The target is a DNA alkylation repair enzyme from Capnocytophaga.

Target sequence: MNIFLENEFTEIEKEFGFHKEIDWLSKIVYIDKKLEQYKKNVKVNIRAIYILHNILVEEEYPFEEQNKMSYFLQKWFLESNNRFQNDAVYLFFIGKILYISEWFFGIKDNTLAFKFQERAFEIEPKNILYEWGYALAKNERERVYILSKAILFKNKKILDWLKQYGFA

Starting nanobody, numbered sequentially along the chain: QVQLQESGGGLVQAGGSLRLSCKASGITSNIYLMTWYRQAPGKERELVALIDSSGHTYTVDSVKGRFTISRDNVQNTVYLEMNNLKPEDTAVYYCNADDDVKNASYWGQGTQVTVSS

Modelled complex:
């Protein structure tokens, strides 16, 4: 096992969609404590943010816990963004979440997702995923369709790579 | 086991100030997050402010700039300084603590704050 926290992430992801009786807040508190050991690991930070975002959007929890979990999401974003603001992988994955869920991050700048996707593309303009993300952020429907088909039919390794970050 | 006791509530005029205290007893070195909630009559309980073990704080927009949360690790006490109080701040205020192990969330009994106009 390369990273203990990644195994914990996998066990948490297995519980998605099974309804109630899950103490999500306790799991998030545990992750928050452990993230101090993985500050420089971009994959771990991206996965943590994706897991907590999925809990907030898709899972059941007591109403009074929503603001606590949103606090952790905003904390994890602000701290990781400070460290990874020039990492194309980070910008792409976080920009994708920001595109659909800016309000959970407490962000009032509705252009932030676009800026992240633009920057990821500028760092690696030959990366088809970053081109796709930038086209999506620009609302270029025809280009998104073409790029999506190219990704699906021509490079299964890209799809497998996306799965490592919890992207279905 | 951790027990939480709130104090410092009472009746105050609008524009006034109160300081709420939440004293923790038991095993407090594992308390990772301390939170103040409030519940007004006929309303859902809502988060007001929180402080984590590193001292980082969060305060909801409706009380930002008026309420300040702080922590005294020597006394194992969390404070809520409430300034420029308004009638809409009238509620029972609850202290809540989460430790860094699963299923360990603790609640106090609450303290009444009443702000008259």

All structures and binding changes here are computer predictions, not laboratory measurements.

Q: In the binder, L50 rests against target K68 and Y71, D98 forms a salt bridge with K68, and V101 has no steady partner. Would skipping L50K + D98N + V101L mean missing a better binder?

A: No, predicted binding declines, and the variant has no reliable placement. Adding a positive charge and removing a negative one beside target K68 may be the cause.

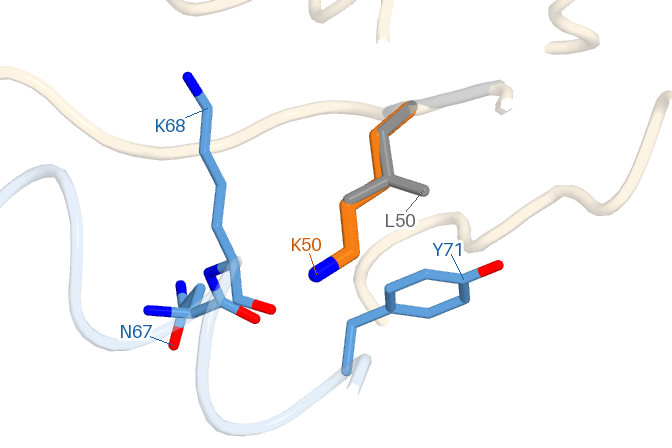
L50K overlaid on the earlier pose near target N67, K68 and Y71, with the old side chain gray, the new one orange and target residues blue. In every panel, a dashed line is a polar contact in that particular model; the text counts only contacts that most of the models share.

Q: Binder H56 grazes target Y71, D100 pairs with target K33, and N103 brushes target D23 and S26. Does H56D + D100P + N103R help or hurt?

A: It hurts predicted binding, so the starting design stays. With no dependable pose, contacts cannot show which swap is responsible.

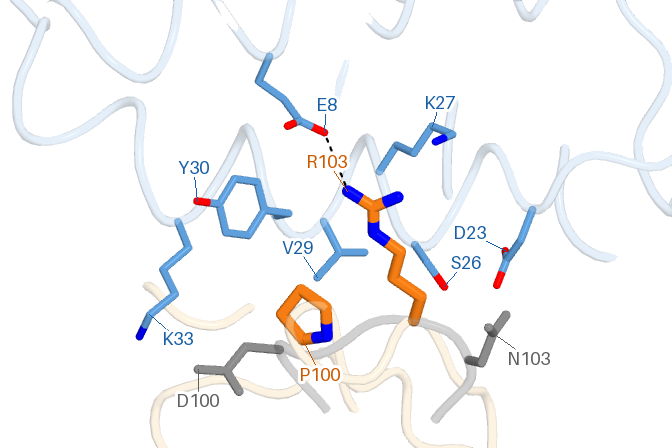
N103R and D100P near target residues including S26, K27, Y30 and K33.

Q: In CDR2, D52 hydrogen-bonds to target Y71 and pairs with K75, while N103 in CDR3 skims target D23 and S26. Does binding get worse or better with D52I + N103R?

A: Far better, by prediction, and this becomes the best design so far. I52 packs against target F72, and R103 against target S26, despite the like charge of K27 nearby. A nonpolar side chain may suit the aromatic patch better than aspartate, which is costly to bury, but neither swap is tested alone.

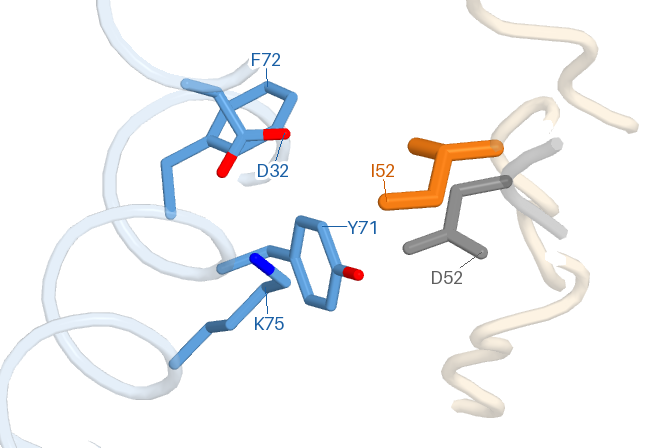
D52I with target D32, Y71, F72 and K75.

Q: In CDR1, Y32 lies against target V29, D32 and K33, hydrogen-bonding to that aspartate, and L33 touches target K68 and F72. Binder L50 meets target K68 and Y71. Is Y32N + L33S + L50F a better binder than the best design so far?

A: No, it is predicted to be much poorer and finds no convincing pose. Small polar residues probably give up CDR1's packing, and phenylalanine may crowd position 50.

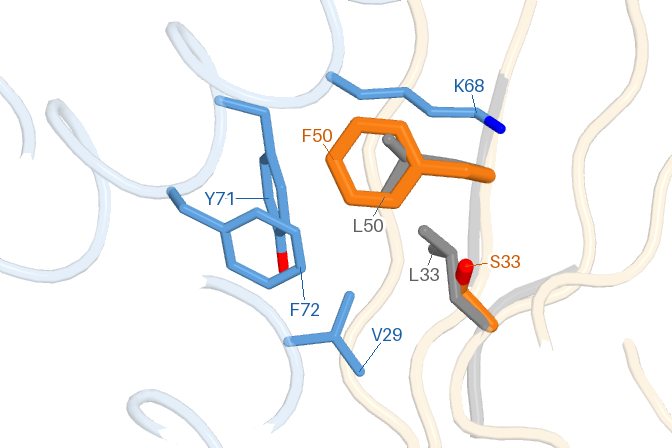
L50F and L33S overlaid on the earlier pose, with target V29, K68, Y71 and F72.

Q: Binder L50 contacts target K68 and Y71, Y58 leans on Y71, and N96 hydrogen-bonds to K68. Would leaving out L50Y + Y58L + N96K cost us a better binder?

A: No, modelled binding falls sharply, and the placement is uncertain. Lysine at 96 may repel target K68, while the other swaps reshape the surface that fits Y71.

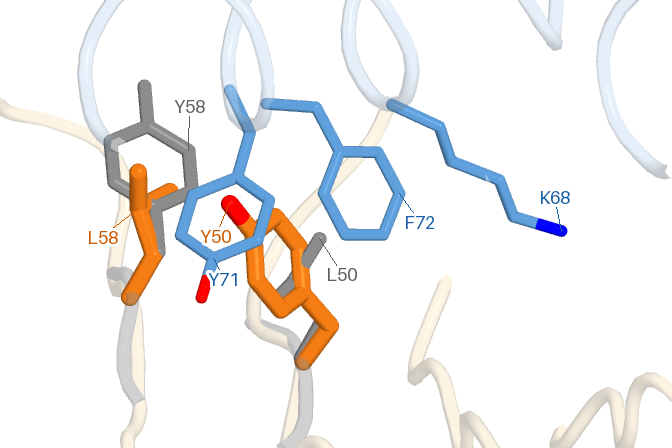
L50Y and Y58L overlaid on the earlier pose, with target K68, Y71 and F72.

Q: Binder Y32 covers target V29, D32 and K33, and R103 touches target S26 near K27. Does Y32W + R103I help or hurt?

A: It hurts badly in the prediction, leaving no trustworthy pose. Tryptophan is bulkier than tyrosine and lacks its hydroxyl, which may spoil the bond to target D32. Losing the arginine could also matter.

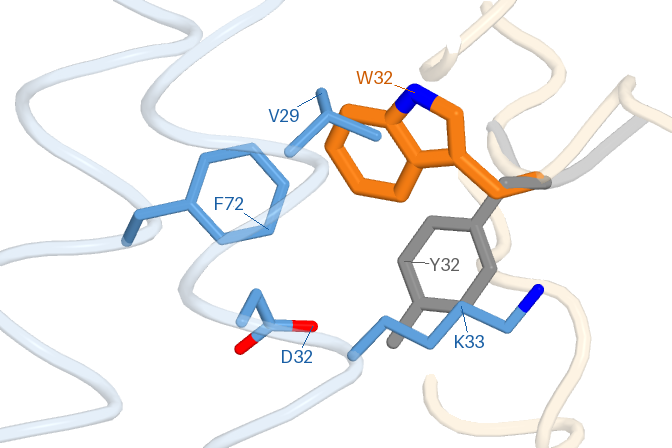
Y32W overlaid on the earlier pose, with target V29, D32, K33 and F72.

Q: Binder Y58 sits against target Y71, and N96 hydrogen-bonds to target K68. Is binding worse or better with Y58T + N96L?

A: Much worse, as computed, with no settled arrangement. Threonine probably cannot replace the ring's packing, and leucine's side chain cannot accept a hydrogen bond from lysine.

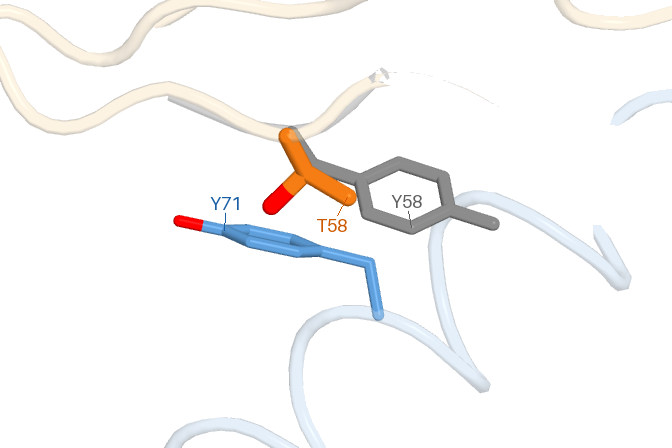
Y58T overlaid on the earlier pose, beside target Y71.

Q: In CDR3, D100 makes a salt bridge with target K33, and K102 has no regular contact. Does D100S + K102R bind better than the best design so far?

A: No, they are predicted to be on par, and neither swap is kept. S100 hydrogen-bonds to target K33, while R102 finds no steady partner. A negative charge at 100 therefore seems dispensable.

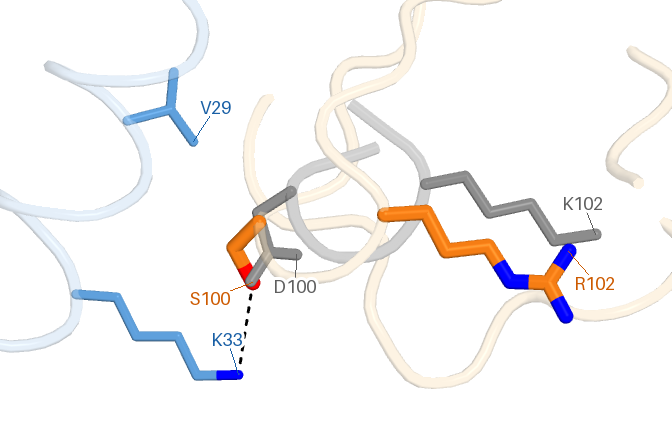
D100S and K102R with target V29 and K33.

Q: Binder D100 still pairs with target K33. Would passing over D100P alone mean missing a better binder?

A: Yes, predicted binding improves, and the swap is carried forward. P100 nestles against target V29, Y30 and K33. Binder R103 now reaches Y30 too, while L50 loses touch with target K68. Proline's nonpolar ring probably fits this helix face and may stiffen the loop. In hindsight, H56D becomes the main suspect in the second variant, though that design also lacks I52.

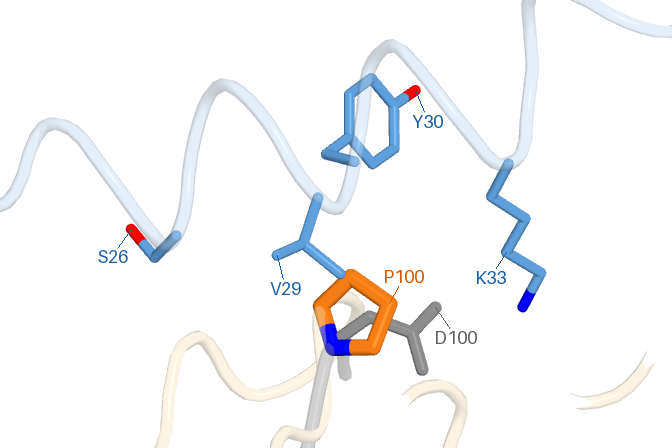
D100P with target S26, V29, Y30 and K33.

Q: Binder Y32 spans target V29, D32 and K33, and L33 fits against target K68 and F72. Does Y32H + L33F help or hurt?

A: It greatly hurts computed binding, and no clear pose emerges. Histidine may be too short to reach target D32 and phenylalanine too broad for the leucine's space.

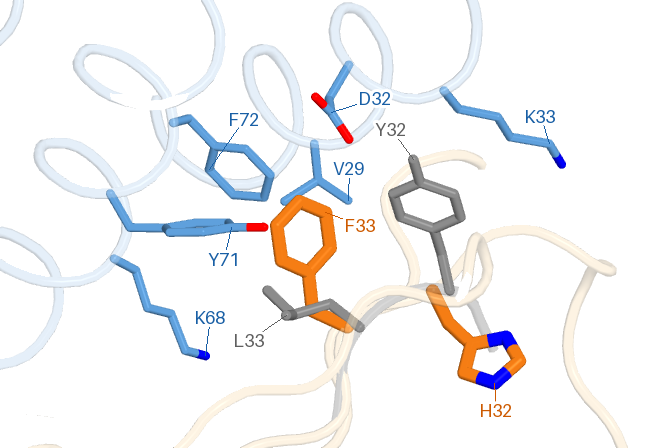
L33F and Y32H overlaid on the earlier pose, near target V29, D32, K68 and F72.

Q: Binder L50 touches target Y71. Its CDR2 neighbour H56 now hydrogen-bonds to Y71 and rests against both that ring and target K75. Does L50M + H56Q make binding worse or better?

A: Far worse, by prediction, with no reliable docking. Both swaps look mild, but flexible chains may hold target Y71 less snugly than a branched leucine and a flat histidine ring.

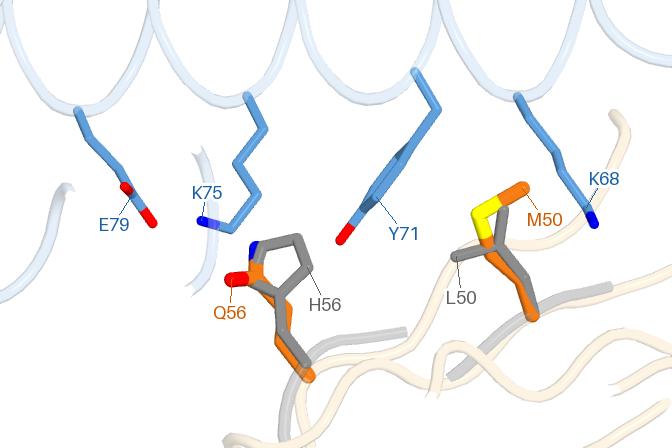
L50M and H56Q overlaid on the earlier pose, with target K68, Y71, K75 and E79.

Q: Binder P100 lies against target V29, Y30 and K33. Is P100N a better binder than the best design so far?

A: No, it is expected to be far poorer. N100 keeps only target V29, and R103 loses target Y30, although L50 regains target K68. Aspartate and serine at 100 both engage target K33, so asparagine may suffer from giving up proline's packing without that polar link in return.

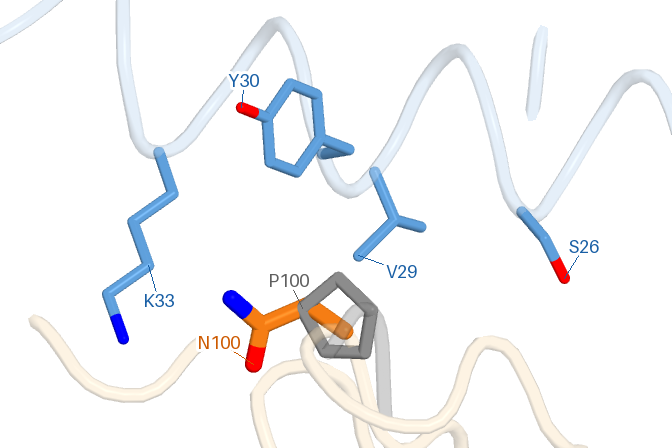
P100N with target S26, V29, Y30 and K33.

Q: D98 in CDR3 forms a salt bridge with target K68. Would skipping D98A mean missing a better binder?

A: No, predicted binding drops steeply, and the pose becomes uncertain. This lone swap shows that the aspartate matters, most likely because it balances the charge of target K68 within the interface.

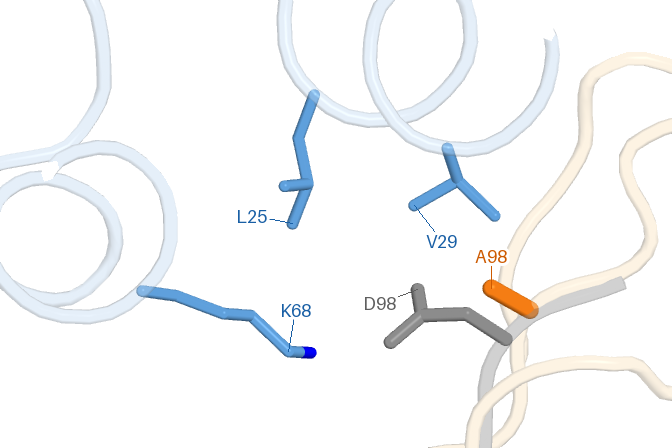
D98A with target L25, V29 and K68.

Q: L33 in CDR1 presses against target K68 and F72. Does L33G help or hurt?

A: It severely hurts modelled binding, leaving no dependable placement. Glycine offers nothing to cover the lysine's carbon chain or the phenylalanine ring, and it may also loosen the loop.

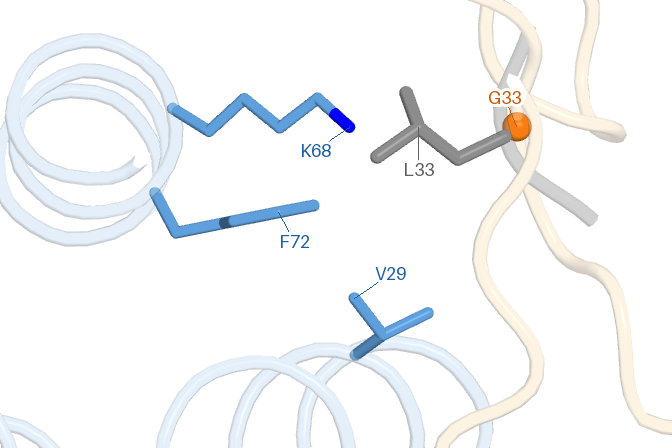
L33G overlaid on the earlier pose, with target V29, K68 and F72.

Q: Binder L33 contacts target K68 and F72, L50 contacts target Y71, and D98 pairs with K68. Is binding worse or better with L33Y + L50V + D98W?

A: Much worse in the prediction, with no credible pose. Given D98A, losing the salt bridge could be enough, so this says little about the other swaps.

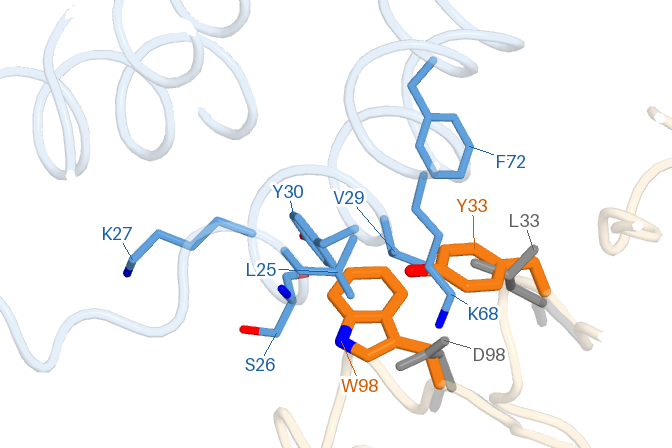
D98W and L33Y overlaid on the earlier pose, near target V29, Y30, K68 and F72.

Q: Binder Y32 bonds to target D32 and touches V29 and K33. I52 now only grazes target D32, Y71, F72 and K75, while H56 holds Y71 and K75. Does Y32E + I52M + H56D bind better than the best design so far?

A: No, it is computed to be far weaker and cannot be placed with confidence. Two packing rings give way to acids, and the new glutamate may repel target D32.

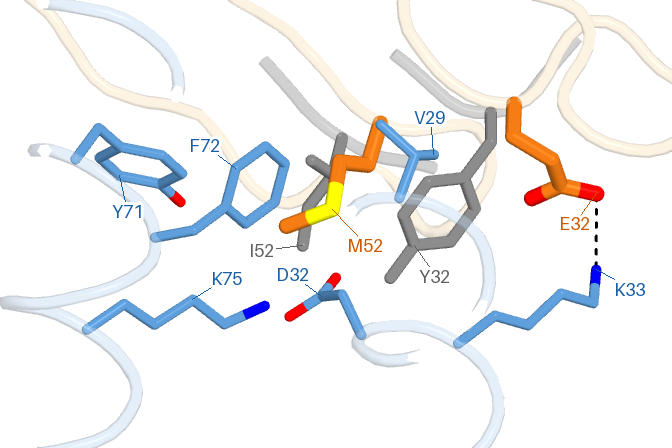
Y32E and I52M with target V29, D32, K33, Y71, F72 and K75.

Q: Binder Y32 lies across target V29, D32 and K33, and L33 meets target K68 and F72. Would leaving out Y32D + L33I cost us a better binder?

A: No, expected binding declines greatly, and the pose is unresolved. An acid facing target D32 is again a likely problem, which leaves isoleucine's own effect unknown.

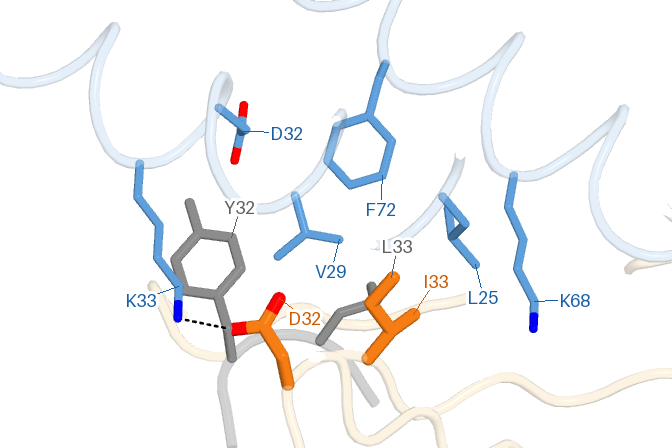
L33I and Y32D with target L25, V29, D32, K33, K68 and F72.

Q: N30 in CDR1 and A104 in CDR3 make no lasting contact, and binder V101 just brushes target K33. Does N30S + V101E + A104R help or hurt?

A: It helps predicted binding, and all three swaps are kept. E101 forms salt bridges with target K33 and K34, while S30 and R104 have no steady partners. The glutamate's charge pairing is the likeliest reason, although no variant isolates it.

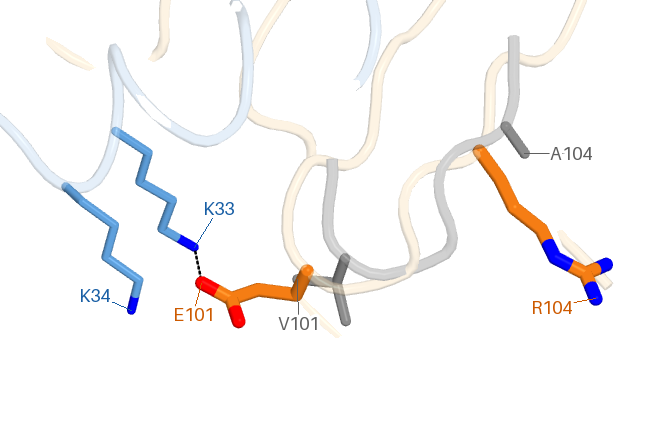
V101E and A104R with target K33 and K34.

The best design overall carries N30S + D52I + D100P + V101E + N103R + A104R. It is predicted to bind far better than the start, with moderate confidence in its modelled interface.

Final sequence: QVQLQESGGGLVQAGGSLRLSCKASGITSSIYLMTWYRQAPGKERELVALIISSGHTYTVDSVKGRFTISRDNVQNTVYLEMNNLKPEDTAVYYCNADDPEKRRSYWGQGTQVTVSS

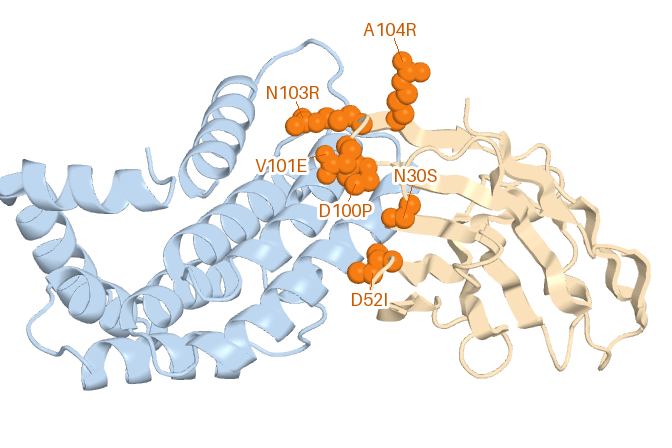
The whole final complex, with the target pale blue, the binder pale orange and side chains that differ from the start as orange spheres.

The predictions favor a binder that surrounds target K68 with an acid at 98, hydrogen-bond partners at T35, Y37 and N96, and a leucine at 33 that also covers target F72. Single swaps support D98 and L33 most directly. Around target Y71 they favor keeping binder L50, H56 and Y58, and against target V29, D32 and K33 a tyrosine at 32, though this evidence comes from combined swaps.

In CDR3, they favor proline at 100 against target V29, Y30 and K33, and probably an acid at 101 for target K33 and K34. Binder I52 and R103 bring a large predicted gain as a pair, and in the final model the arginine touches target Y30 and pairs with target E8. The changes to avoid are removing the acid at 98, stripping the side chain from 33 and putting asparagine at 100. Placing lysines beside target K68 or acids opposite target D32 also looks unfavorable.